Interviewer: A phenylalanine sits in one of this target's strands, between an isoleucine and an aspartate. The protein is a glutaredoxin domain-containing protein from an unclassified Caudoviricetes virus, possibly just one domain of it.

The target reads: MSSEQFFIVYTKPKCPYCTLAVDLLNEHGKIFDVVDLLQDQKSMSYIKGRGCTTVPQVFTATQVGRHLQRKELIGGHADLVKYFKKKN

The starting nanobody reads: EVQLVESGGGLVQPGGSLRLSCAASGSIDRVQRGAWYRQAPGKGRELVAGISSSGRAAYADSVKGRFTISRDNAKNTLYLQMNSLRPEDTAVYYCAFLGYRPSNGRYITYWGQGTLVTVSS

The two are predicted to dock like this:
Amino acid sequence: MSSEQFFIVYTKPKCPYCTLAVDLLNEHGKIFDVVDLLQDQKSMSYIKGRGCTTVPQVFTATQVGRHLQRKELIGGHADLVKYFKKKN
Amino acid sequence: EVQLVESGGGLVQPGGSLRLSCAASGSIDRVQRGAWYRQAPGKGRELVAGISSSGRAAYADSVKGRFTISRDNAKNTLYLQMNSLRPEDTAVYYCAFLGYRPSNGRYITYWGQGTLVTVSS
Repeated sequence: MSSEQFFIVYTKPKCPYCTLAVDLLNEHGKIFDVVDLLQDQKSMSYIKGRGCTTVPQVFTATQVGRHLQRKELIGGHADLVKYFKKKN
Repeated sequence: EVQLVESGGGLVQPGGSLRLSCAASGSIDRVQRGAWYRQAPGKGRELVAGISSSGRAAYADSVKGRFTISRDNAKNTLYLQMNSLRPEDTAVYYCAFLGYRPSNGRYITYWGQGTLVTVSS
């Protein structure tokens, strides 16, 4: 059986595009973690260090041992829409 | 205050089966996804299985073909059917639900307190 593709969505409170990204993943039946950057300083530092200034930031992810690990940055909601269109 | 309550754990012999349940004791706003995690002694918590709000499931490689996750959205209840159990499946199993609270616009993960599964002869 082929490997499942997991995702991580970085969010902040009161973020409409974050909700749209989560809804899109849910509509596609994907399994994902949601990280609130205001409650996860390590993730906030990583996102800022990459030069990302907006939320959501969506990554593909794999399970590595006991946690999901970021794989590739997809981007925001619009990028996630394009991502699913490219995967026929 | 929302609490998740796991049940169905216990002692079972290798090759046996158990069915875990996780029920919310309150209302969870806009439930998104559910998941089962497990934590063996001295190890970190690992994802076992997840299920989207639409019912699509995904599994860790170590449990594929043996475990089945399901959910009853009307009851906010999550299930894990565990078959062909092995000693390495011994762990405390935790359920989790991702919810969204419109009043403050925040996603919240609710965790259960855990139920012990021991697989030994």

Designer: Numbering runs sequentially along each chain, not by an antibody scheme. Every structure and binding effect here is a computational judgment, not a measurement. The starting binder has no reliable pose on the target.

Interviewer: Then the binder's S53 in CDR2 and G105 in CDR3 have no known partners. Does S53T/G105F damage the interface?

Designer: No, predicted binding stays about level. There is still no trustworthy pose, and the start remains the running best.

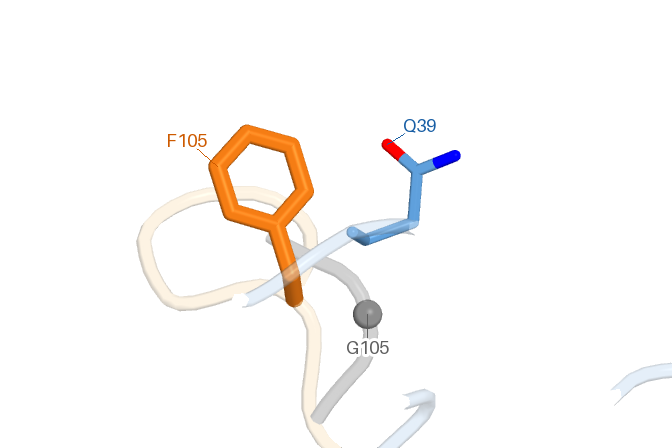
G105F near target Q39, with the old side chain gray, the new one orange and target residues blue. Dashes in these pictures mark polar contacts in a single prediction; a bond that most other predictions lack is treated as absent in the text.

Interviewer: Quick check on Y100R/G105D, both in the unplaced CDR3: gain, loss, or wash?

Designer: A predicted wash. The new charges don't settle the pose, and neither is kept.

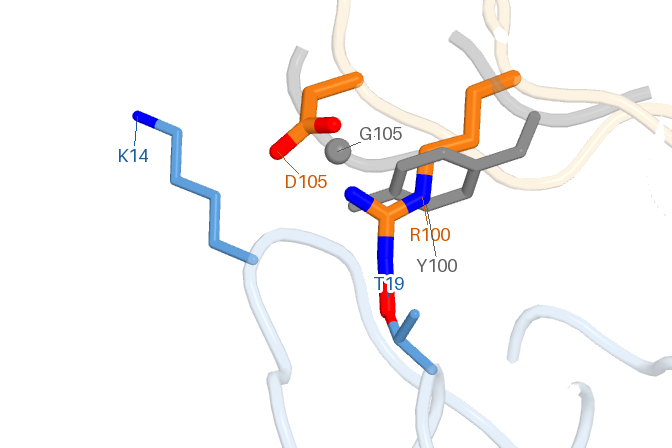
Y100R/G105D with target K14 and T19.

Interviewer: R33Q/S53R/S54P/N104L spans all three CDRs, still without defined contacts. Does it tighten or loosen the modelled complex?

Designer: It tightens it, giving a new running best with a credible pose. Binder Q33 packs against target F32 and hydrogen-bonds to its backbone. Binder R53 forms a salt bridge with target D23 and rests on N26, P54 lies against target N26 and G29, and L104 grazes target P13 and K14. Polar pairing probably helps fix the orientation, though no single substitution can take the credit.

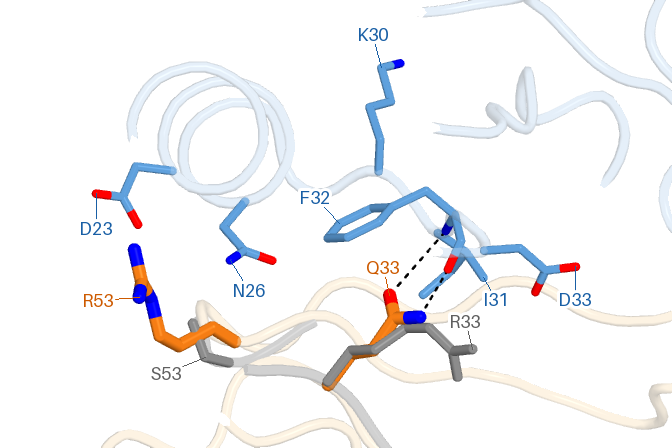
R33Q and S53R with target D23, N26 and K30 through D33.

Interviewer: Binder L98 in CDR3 leans on target F32. Does L98P hurt?

Designer: Yes, predicted binding suffers, so leucine stays. The pose becomes uncertain. Proline probably can't reach over the aromatic ring as leucine does, and it may distort the loop's base.

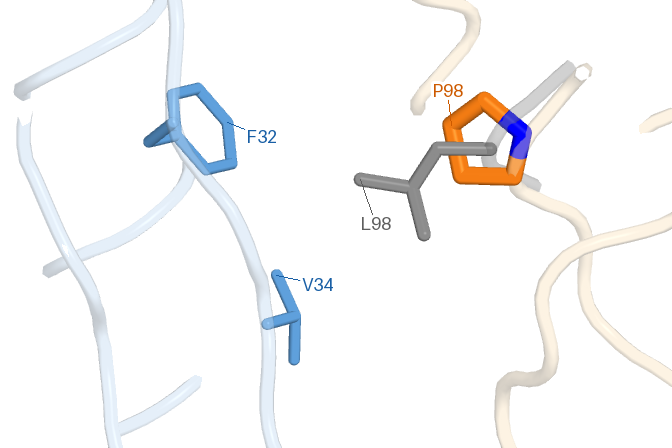
L98P with target F32 and V34.

Interviewer: Binder Q33 holds target F32, and binder G105 makes a backbone-to-backbone hydrogen bond with target K14. Q33R/G105N: gain, loss, or wash?

Designer: A predicted loss, and we drop it. No reliable pose remains. Arginine may be too long for glutamine's place, or asparagine may disfavor a turn that glycine allows.

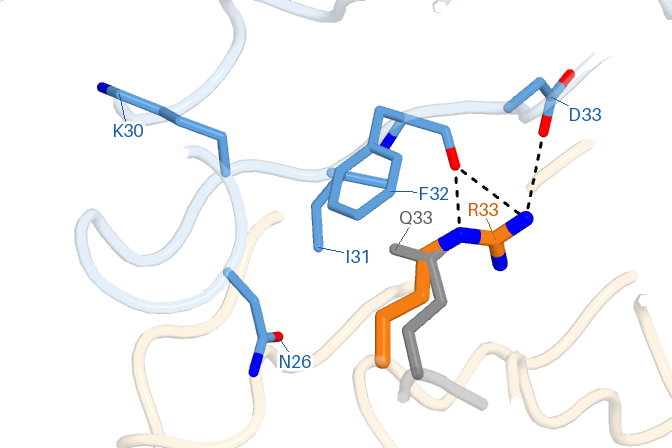
Q33R with target N26 and K30 through D33.

Interviewer: Next is R30P/Q33Y/P54I/R106T. Binder R30 brushes target T19, Q33 holds target F32, P54 covers target N26 and G29, and R106 rests on target P13. Tighter or looser?

Designer: Looser in the model, so step three's design stands. The pose is lost again. Both failed replacements of binder Q33 suggest that glutamine matters, but neither comes alone.

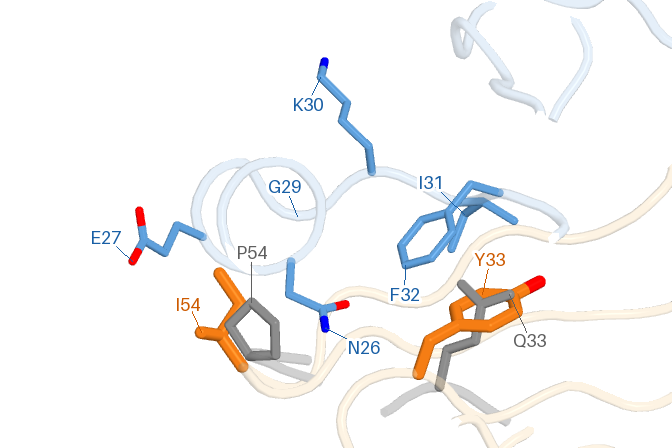
Q33Y and P54I with target N26, E27 and G29 through F32.

Interviewer: Binder Q32 hydrogen-bonds to target N26, S52 touches target G29, A58 meets target E4 and F6, and R106 lies on target P13. Does Q32D/S52T/A58P/R106E damage the interface?

Designer: No, it likely benefits binding and becomes the running best. Binder T52 packs on target N26 and G29 and hydrogen-bonds to the N26 backbone, while P58 and framework L47 settle on target I31. Binder Q33 trades its bond to target F32 for bonds to N26 and the K30 backbone. Binder E46 leaves target R66, and R53 comes off target N26. The new packing and bonds may outweigh those losses and the like charges, with binder D32 near target D23 and binder E106 near target D36.

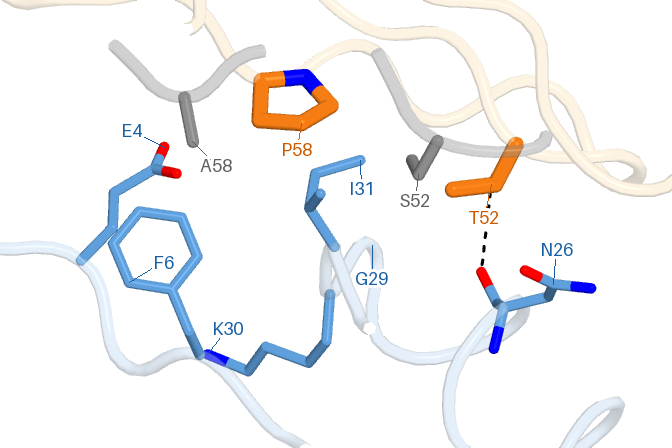
S52T and A58P with target E4, F6, N26 and G29 through I31.

Interviewer: In CDR3, binder Y107 hydrogen-bonds to target T19 and covers V22 and V34. What's the call on Y107L?

Designer: A large predicted loss, so tyrosine stays. The binder no longer has a dependable pose. Leucine is hydrophobic too, but probably lacks the breadth to span those valines, and it has no hydroxyl.

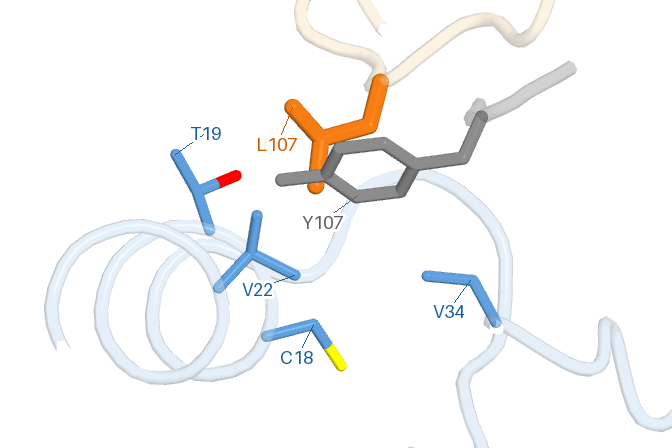
Y107L with target C18, T19, V22 and V34.

Interviewer: Binder L104 only skims target P13 and K14, and I108 has no lasting contact. Does L104A/I108T tighten or loosen things?

Designer: It tightens the modelled complex, and both carry forward. Binder A104 skims the same residues, and T108 stays clear. Binder E106 gains packing on target P13, while R56 loses target H28. Those shifts don't clearly explain the improvement.

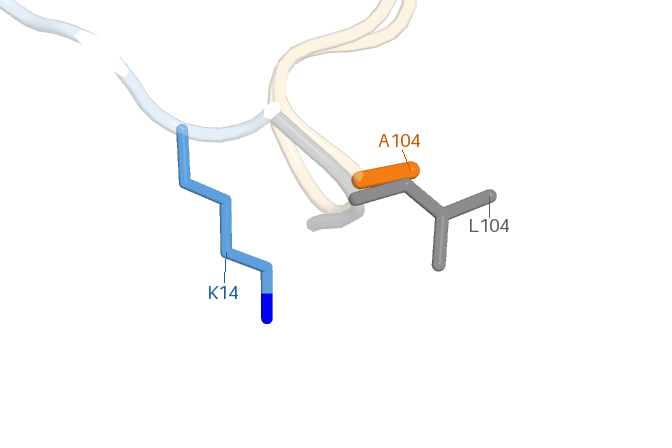
L104A beside target K14.

Interviewer: Binder P102, also in CDR3, makes no steady contact. Is P102F harmful?

Designer: No, predicted binding improves, and it joins the running best. Phenylalanine makes no steady contact either, so any explanation, such as altered loop shape, is a guess.

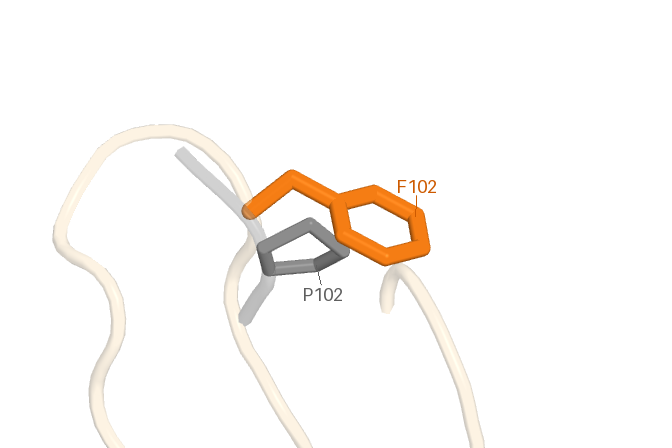
P102F, with no target residue close enough to draw.

Interviewer: Binder A57 in CDR2 and G99 in CDR3 also stay off the target. A57I/G99I: gain, loss, or wash?

Designer: A predicted gain, and we keep both. Neither isoleucine holds a contact, but binder D32 gains a hydrogen bond to target N26. The branched side chains may brace the loops.

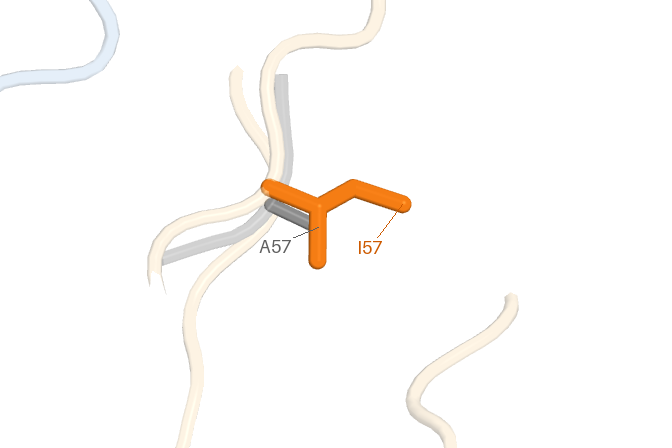
A57I, with no target residue within drawing range.

Interviewer: Now T52S/Y100F/E106L/Y107F. Binder T52 grips target N26 and G29, Y100 grazes target T19, E106 sits near target D36, and Y107 covers target V22 and V34. Which way does the model go?

Designer: Much looser, and all are discarded. Binder S52 keeps the backbone bond but loses target G29, and L47 loses target F6. Yet binder F100 still grazes target T19, L106 packs on target P13 and D36, and F107 covers target T19 and both valines. The lost methyl or hydroxyls may matter, but the contacts don't account for so large a drop. Removing a like-charge pairing evidently guarantees nothing.

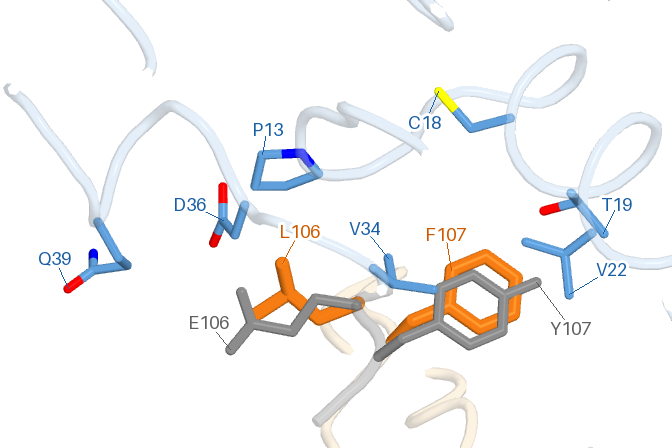
E106L and Y107F with target residues including P13, T19, V22, V34 and D36.

Interviewer: Binder L98 now packs against target F32 and V34, while R101 has no stable partner. Does L98V/R101D do damage?

Designer: Yes, binding likely suffers, so the running best stands. Binder V98 hardly reaches target F32 and loses V34, although binder S103 gains a backbone hydrogen bond to target K14. Short reach would fit the proline result too, but the charge reversal may contribute.

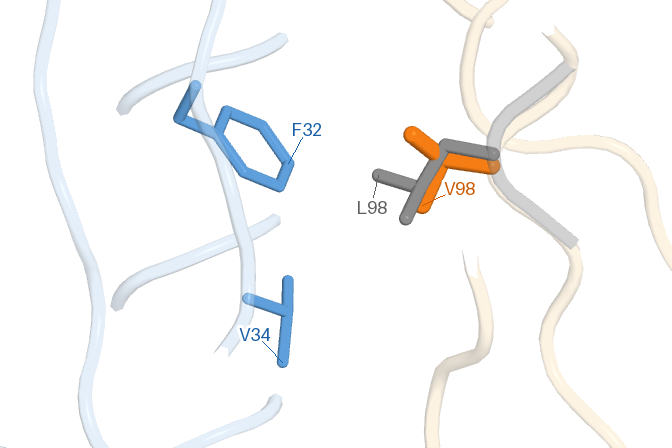
L98V with target F32 and V34.

Interviewer: The binder's own V31 and G34, in CDR1, make no lasting contacts. Quick check on V31I/G34Q?

Designer: A wash in the prediction, and it isn't kept. Neither new side chain engages the target.

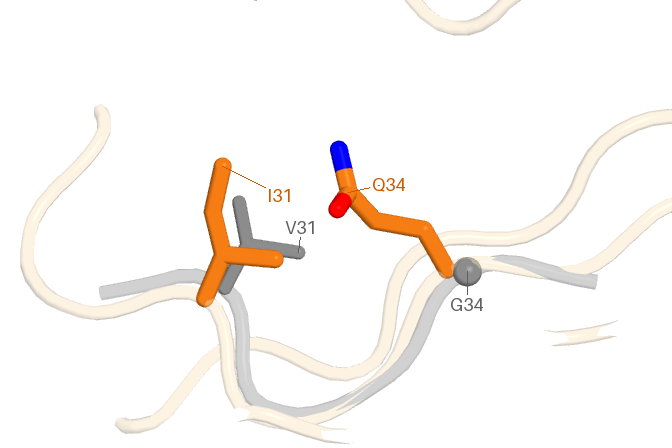
V31I/G34Q, with no target residue near enough to show.

Interviewer: Binder G50 in CDR2 lightly touches target I31, as Y100 does target T19. Does G50Y/Y100I tighten or loosen the complex?

Designer: The modelled complex loosens greatly, and we drop the pair. The pose becomes unreliable. Tyrosine may crowd the target where glycine fits, though replacing binder Y100 could also be responsible.

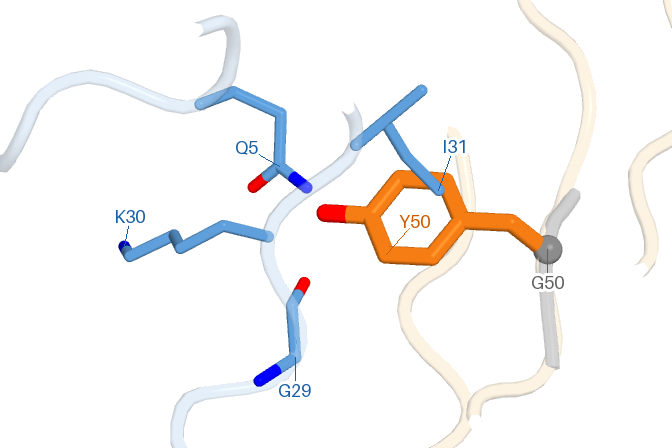
G50Y with target Q5 and G29 through I31.

Interviewer: Binder P58 sits against target I31. Does P58S damage the interface?

Designer: Yes, predicted binding suffers badly, so proline stays. Serine only brushes target G29 and I31. Proline's rigid, nonpolar ring probably suits the isoleucine better than a small polar group does.

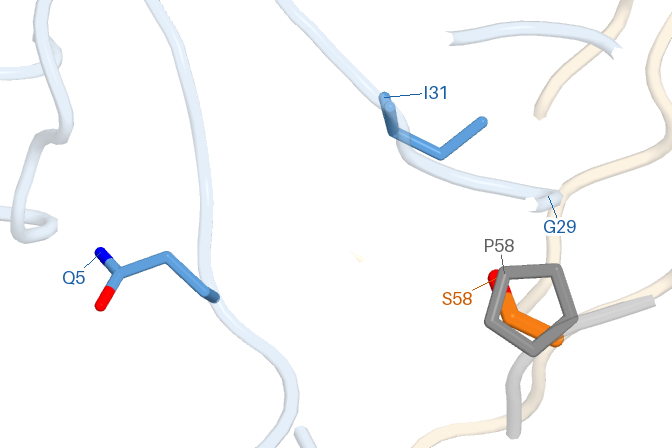
P58S with target Q5, G29 and I31.

Interviewer: Which design is best overall?

Designer: The one from step eleven, predicted to be far better than the start, with a confident interface.

Its sequence is: EVQLVESGGGLVQPGGSLRLSCAASGSIDRVDQGAWYRQAPGKGRELVAGITRPGRIPYADSVKGRFTISRDNAKNTLYLQMNSLRPEDTAVYYCAFLIYRFSAGEYTTYWGQGTLVTVSS

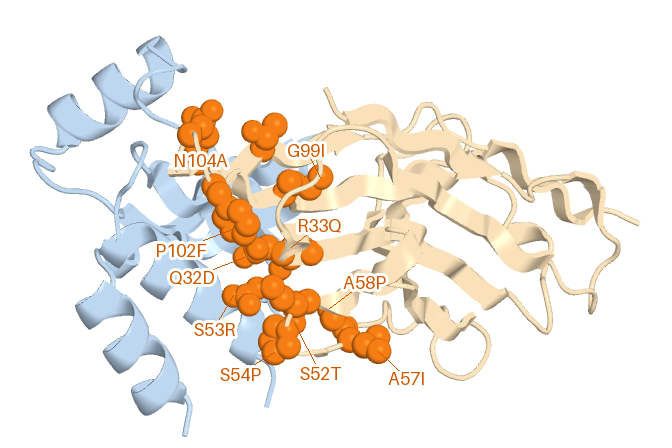
The final complex, target pale blue and binder pale orange, with side chains that differ from the start as orange spheres.

Interviewer: What does this target want from a binder?

Designer: The predictions favor hydrophobic cover for its strands and nearby helix: binder L98 on target F32 and V34, Y107 on target V22 and V34, P58 on target I31, and L47 on target F6 and I31. Single substitutions support leucine at 98, tyrosine at 107 and proline at 58 most directly.

They also favor polar partners around target N26, supplied by binder D32, Q33 and T52, with P54 packed alongside. Binder R53 and R56 form salt bridges with target D23 and E27, and the backbone of binder G105 bonds to target K14.

The predictions argue against shortening the main hydrophobic side chains or making binder position 58 polar and, less certainly, against bulk at binder positions 33 and 50. Some like charges appear tolerable, and loop residues that never settle on the target can still matter.